Biochemist: The target is a VapC family toxin from a type II toxin-antitoxin system of Nocardioides.

Its sequence is: MILVDTSVWIEHLRRTGSRAHREFRDLASRDPGAIAICEPIAMELLAGPTDPHIVRRIEDQLGTLEDLAIDAAQDFRAAAALGRAVRRGGQTVRSLSDCLIAAIAMRHDTTVWHCDEDYVRIAAVTDLRHRDLRSGP

The starting design, a 70-residue minibinder, is: NKTSESFAAQSPRIEAIAEELAKDYPPELDPADELRRLIDGVVDVVNADEELRENVSEKQLRTFLYFFLN

Predicted structure:
């Protein structure tokens, strides 16, 4: 299972031709059943567009994916702990939402695909498995 | 068997079916309805084909088609 972060989804939805866009399309062609979603990512994706037809199209697409269930009793506290751990390591996260996504991914033993420095910083102080798609072939 | 490998082996055939159906598919007032109905049509063709049906799950197929046709 691969949890695809909002930053990669945006490359796909905008059809940028970036590495993240191409790698996401390749994953969907090879192994569509491996693509996971979680509620914080869905919230970010559905909050962006103002056209209800675009929102509905995104909802329909996300509805086909494997959902990684959030656990409110564990994941928010784990996300706060990740934010503190990154600061103790000498860095900061820009988004506590990324900490929440990382906490969900680690609890479900999934790899995060992303274009966001926050996941690199989290992975430096945890065992988060991730793939940084910001550049390369 | 409905593995990632069995899906990958069938994806070129699924793409060809989707492209053929898209050529003459009736427009809808709501583009989300148009896409969903086209995807439903592809699912129906796949379910009628014995080899595809045995090697491709509906969940895999719908996920893929939203990426391929969108």

Where does it sit?

Structural biologist: On a mostly helical surface, where the target's nonpolar F24, A28 and P32 lie beside a polar stretch that includes R56, R57, D60 and T64. Every structure and outcome here reflects a prediction model's view of the interface, not a laboratory measurement.

Biochemist: The first trial mutates the binder with S4A. What happens?

Structural biologist: S4, in helix 1, rests against target D31. Alanine comes out ahead in the prediction, so this becomes the reference, the best design so far, on which trials are built and judged. A4 still meets D31, and binder D30 and P31 reach target H53. Alanine's preference for helices may help.

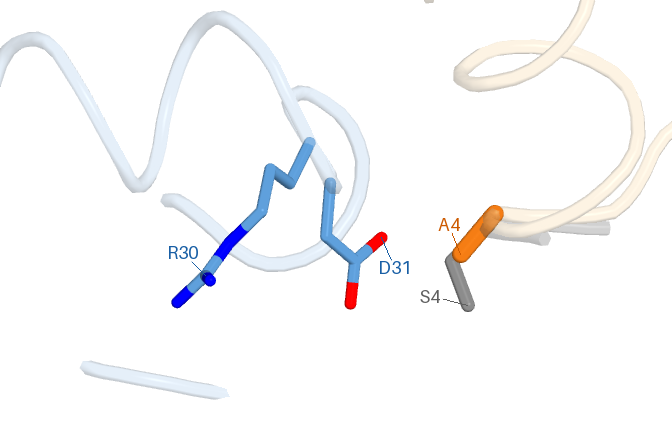
S4A beside target R30 and D31, with the old side chain gray, the new one orange and target residues blue. In every panel, a dashed line is a polar contact in that particular model; the description keeps to bonds found in a majority of the models.

Biochemist: What about A4W at the same spot?

Structural biologist: A4 touches target D31. Tryptophan is disfavored by the calculation. It also lies against D31, so a large ring probably has little to gain beside that acid.

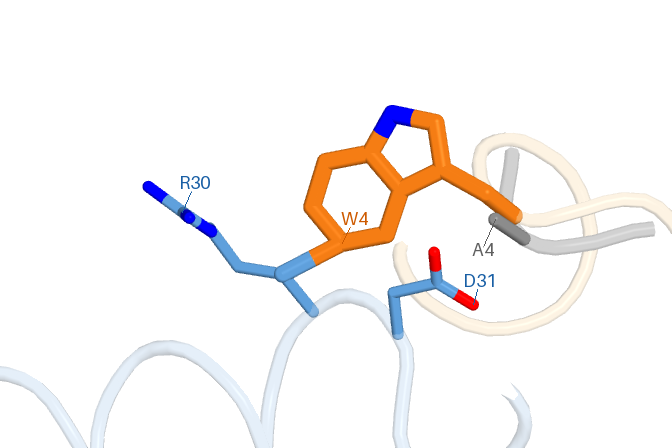
A4W near target R30 and D31.

Biochemist: And T63Y, in helix 4?

Structural biologist: T63 sits against target P32 and hydrogen bonds to target T64, through both its backbone and side chain. The variant falls far behind in the prediction. The binder can no longer be placed reliably, which suggests there is no room for the ring.

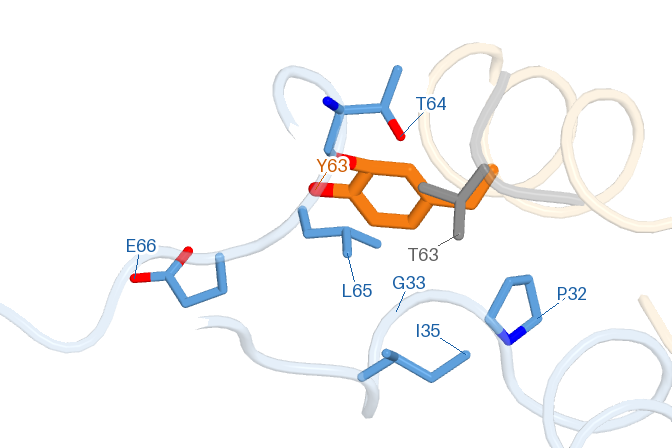
T63Y with target P32, I35, T64 and L65.

Biochemist: How does T63H compare?

Structural biologist: It replaces the same threonine, between target P32 and T64. It is strongly disfavored, with no dependable binding arrangement. Histidine can hydrogen bond, but may also be too bulky.

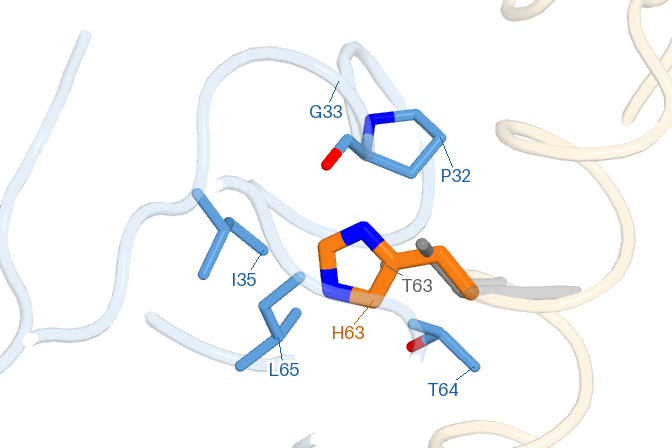
T63H with target P32, G33, T64 and L65.

Biochemist: What does F67D do?

Structural biologist: F67, also in helix 4, nestles among target W9, H12, F24, A28 and I35. The modelled interaction gets much weaker, and the binder's placement becomes uncertain. Burying a charge in this largely nonpolar patch is probably costly.

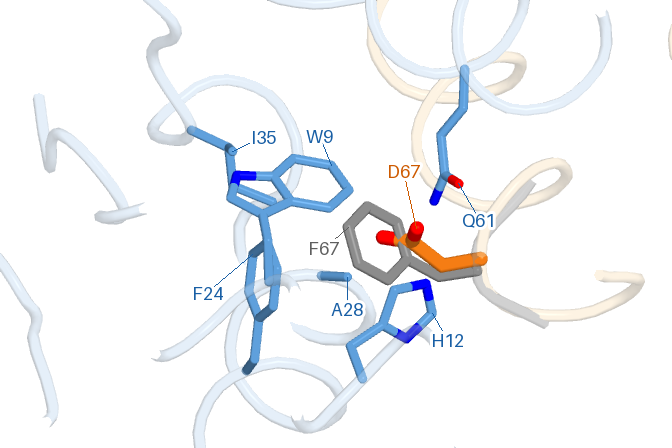
F67D, laid onto the earlier design's pose, with target W9, H12, F24, A28 and I35.

Biochemist: And T63A?

Structural biologist: That removes the hydroxyl from the residue touching target P32 and bonding to T64. The prediction is about level, and the reference keeps threonine. A63 only grazes target P32, T64 and L65, so small size seems to matter more here than the hydrogen bonds.

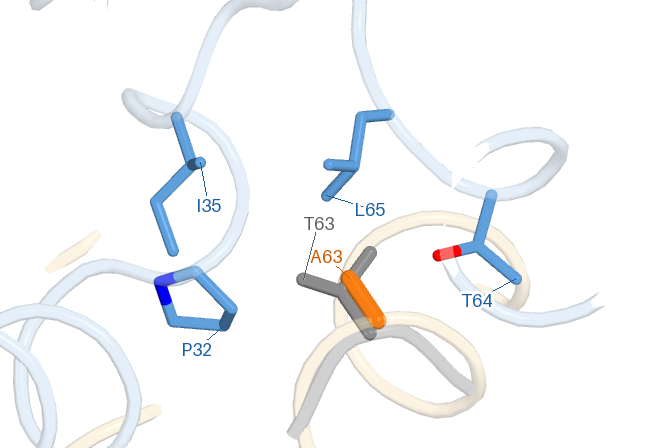
T63A with target P32, I35, T64 and L65.

Biochemist: What about F67N?

Structural biologist: A neutral amide replaces the ring in the patch around target F24 and A28. It comes out behind in the prediction. N67 retains only A28, consistent with a polar group covering a nonpolar surface poorly, though at less cost than a charge.

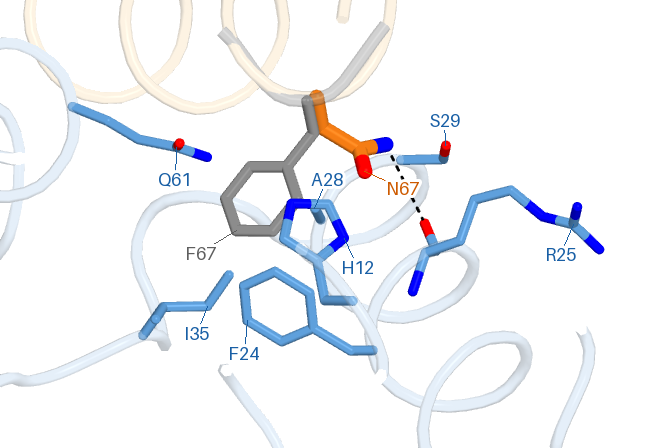
F67N with target H12, F24, A28 and I35.

Biochemist: Next are E15R and N47M together.

Structural biologist: Neither E15, in helix 1, nor N47, in helix 2, touches the target consistently. The modelled interaction is essentially unchanged, and neither mutation is kept. R15 of the binder hydrogen bonds to target S29, while M47 finds no lasting partner. An exposed hydrogen bond may add little because water competes for it.

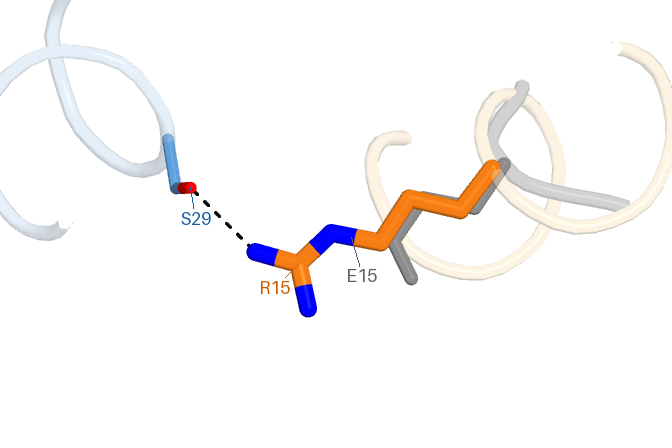
E15R beside target S29.

Biochemist: And F7N with K59R?

Structural biologist: F7 leans on target P32, while K59 bonds to the backbone of target T64 and forms a salt bridge with E66. The pair is heavily disfavored by the calculation. No trustworthy placement emerges. Losing the ring may be responsible, but the two mutations cannot be separated.

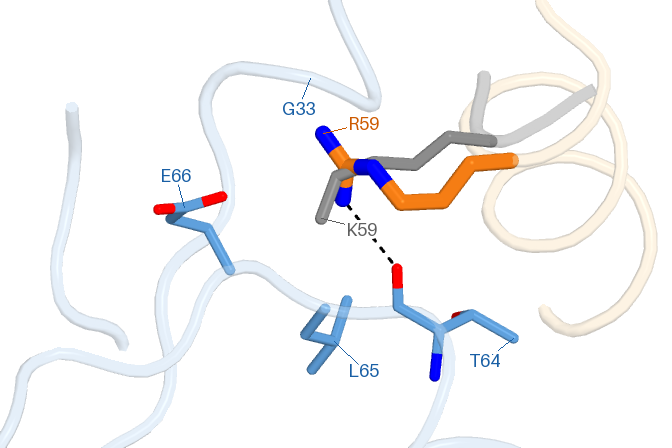
K59R with target G33, T64, L65 and E66.

Biochemist: How does F67I fare?

Structural biologist: F67 spans target W9, H12, F24, A28 and I35. Isoleucine is favored by the calculation and joins the reference. Its own contacts narrow to F24 and A28, but binder A8 now meets target R30, S11 bonds to the backbone of target S29, and R36 pairs with target D60. A compact nonpolar side chain may let the surrounding helices settle closer.

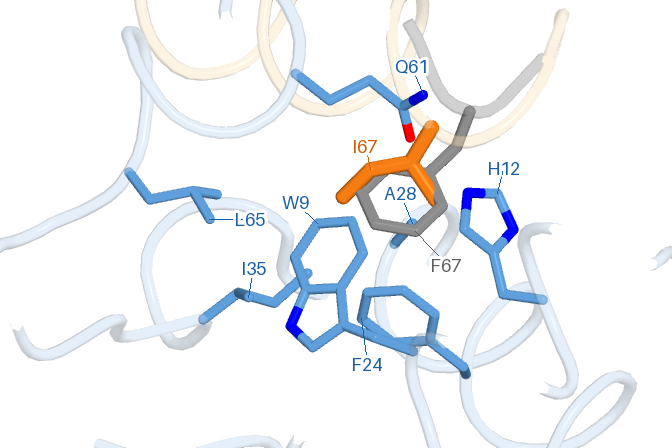
F67I with target W9, H12, F24, A28 and I35.

Biochemist: And the same exchange in helix 1, F7I?

Structural biologist: In this reference F7 covers target S29 and P32. The variant comes out far behind in the prediction. I7 reaches only P32, and binder S11 loses its bond to S29. The ring's breadth probably helps seat this helix.

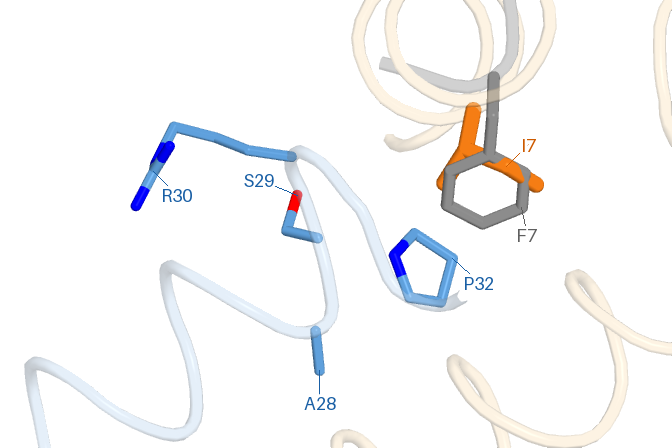
F7I with target A28, S29, R30 and P32.

Biochemist: What does T63A do now that I67 is present?

Structural biologist: T63 still contacts target P32 and bonds to T64. The prediction again hardly moves, and threonine stays. Alanine just brushes its target neighbors, supporting the idea that those bonds are dispensable.

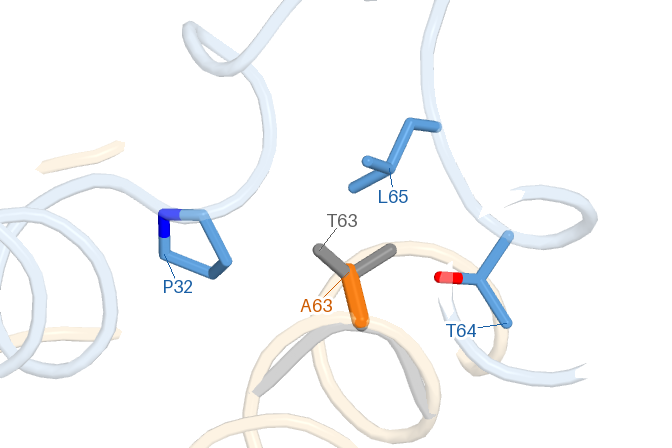
T63A with target P32, T64 and L65.

Biochemist: What about A8Q with I67L?

Structural biologist: A8 touches target R30, and I67 touches target F24 and A28. The modelled interaction gets weaker. Both positions keep those partners and L67 adds target W9 and Q61, but the bond from binder S11 disappears. Either mutation might shift helix 1, and wider contact evidently guarantees nothing.

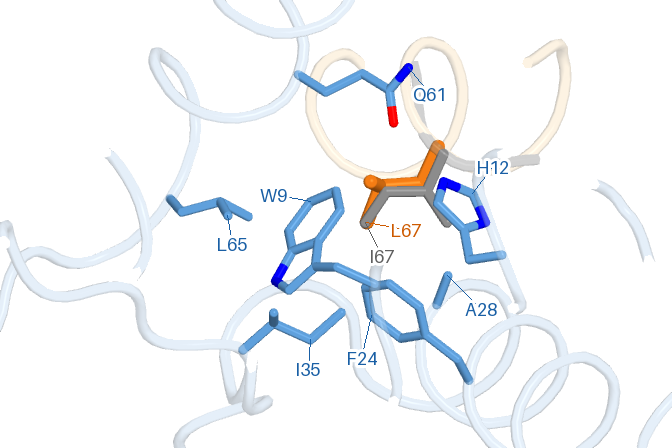
I67L with target W9, F24, A28 and Q61.

Biochemist: And I67Y alone?

Structural biologist: It replaces the isoleucine lying on target F24 and A28, and is strongly disfavored by the calculation. Y67 adds target H12 and R25, bonding to the latter's backbone, but binder F64 loses target A28 and F68 loses R25. Since phenylalanine is tolerated, the hydroxyl's extra length and polarity may be what disturbs the helix.

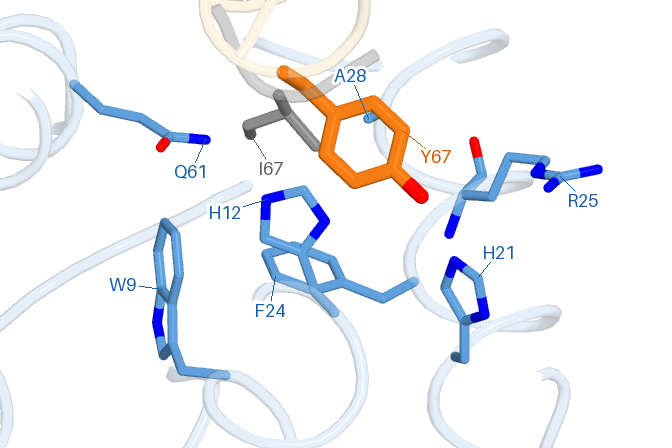
I67Y with target H12, F24, R25 and A28.

Biochemist: What happens with D30L and L69F?

Structural biologist: D30, in a binder loop, touches and hydrogen bonds to target H53 and forms a salt bridge with R56. L69, in helix 4, only skims target R15 and R57. The modelled interaction gets much stronger, and both mutations enter the reference. The backbones of binder L30 and P27 now bond to target R57, binder E28 meets target R15, and the I67 backbone bonds to target R25. F69 hardly reaches R57. A repositioned loop is a plausible cause, but neither mutation is tested alone.

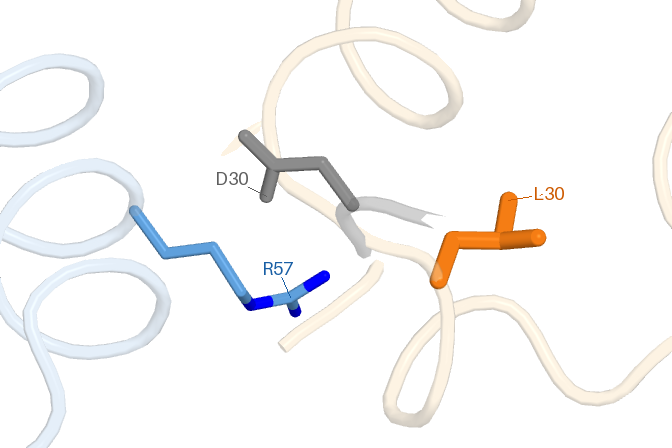
D30L beside target R57, with the old binder laid onto the new pose.

Biochemist: And S11A?

Structural biologist: S11 hydrogen bonds to the backbone of target S29. The calculation finds about a tie, so serine remains. A11 makes only glancing contact with S29. The bond's loss in earlier trials may therefore be a symptom of poor seating more than a cause.

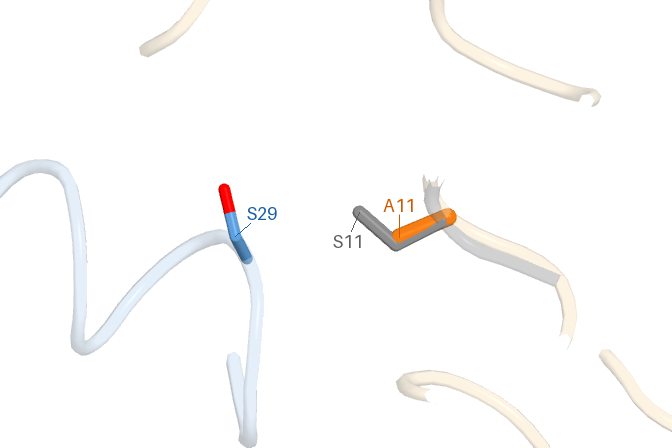
S11A beside target S29.

Biochemist: What about T63W with Y66K?

Structural biologist: T63 lies by target P32 and T64, and Y66 stretches across target D60, Q61 and T64. The pair lands far behind in the prediction, without a reliable placement. Tryptophan fits the pattern of rings crowding position 63, which leaves the lysine's effect unknown.

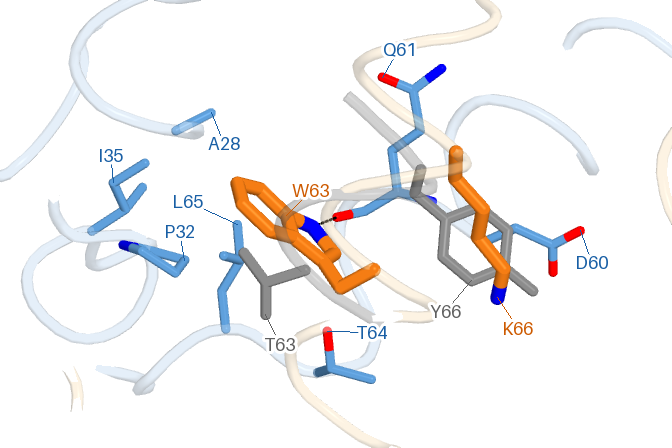
T63W and Y66K with target P32, D60, Q61 and T64.

Biochemist: And A32G with L35K, in helix 2?

Structural biologist: A32 tucks against target R56 and R57, and L35 lightly brushes R57. The modelled interaction gets much weaker. Neither new residue holds a contact, and binder P27 and L30 lose their backbone bonds to R57. Glycine may loosen the helix, lysine may be repelled by the arginines, or both.

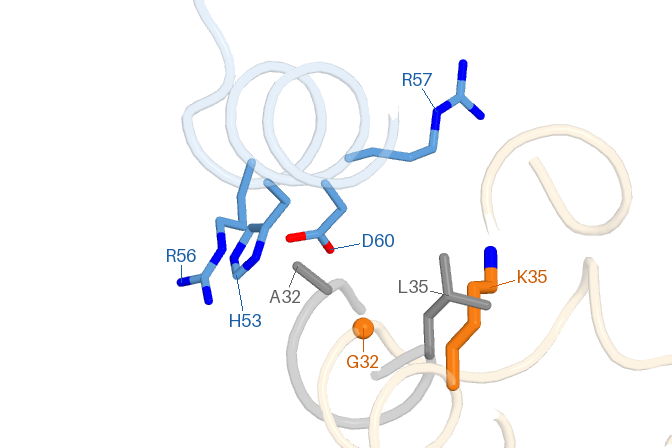
A32G and L35K with target H53, R56, R57 and D60.

Biochemist: Which design is best overall?

Structural biologist: The one carrying S4A, D30L, F67I and L69F. It comes out far ahead of the start, with a confidently predicted interface.

Its sequence is: NKTAESFAAQSPRIEAIAEELAKDYPPELLPADELRRLIDGVVDVVNADEELRENVSEKQLRTFLYIFFN

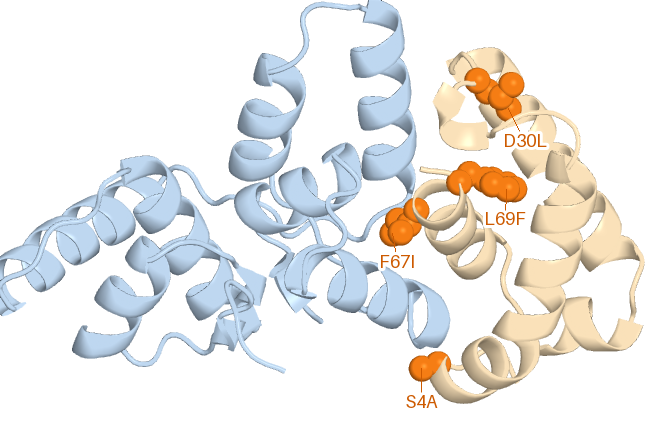
The whole final complex, with the target pale blue, the binder pale orange and side chains that differ from the start as orange spheres.

Biochemist: So what does this target want from a binder?

Structural biologist: The predictions favor an interface built on helix 4, with binder T63, F64, Y66 and I67 covering target F24, A28, P32 and the stretch from D60 to T64. Position 63 should be small, threonine or alanine, and rings there are best avoided. Position 67 does best with compact, nonpolar isoleucine, tolerates phenylalanine, and fares poorly with aspartate, asparagine or tyrosine.

In helix 1, they favor phenylalanine at 7 against target P32 and alanine at 4, while hydrogen bonds to target S29 seem to add little. Near target R56 and R57, they favor the L30 and F69 combination, with the loop backbone bonding to R57, and keeping A32 and L35 over a glycine and lysine pair. Throughout, a side chain that fits its space appears to count for more than one that adds contacts.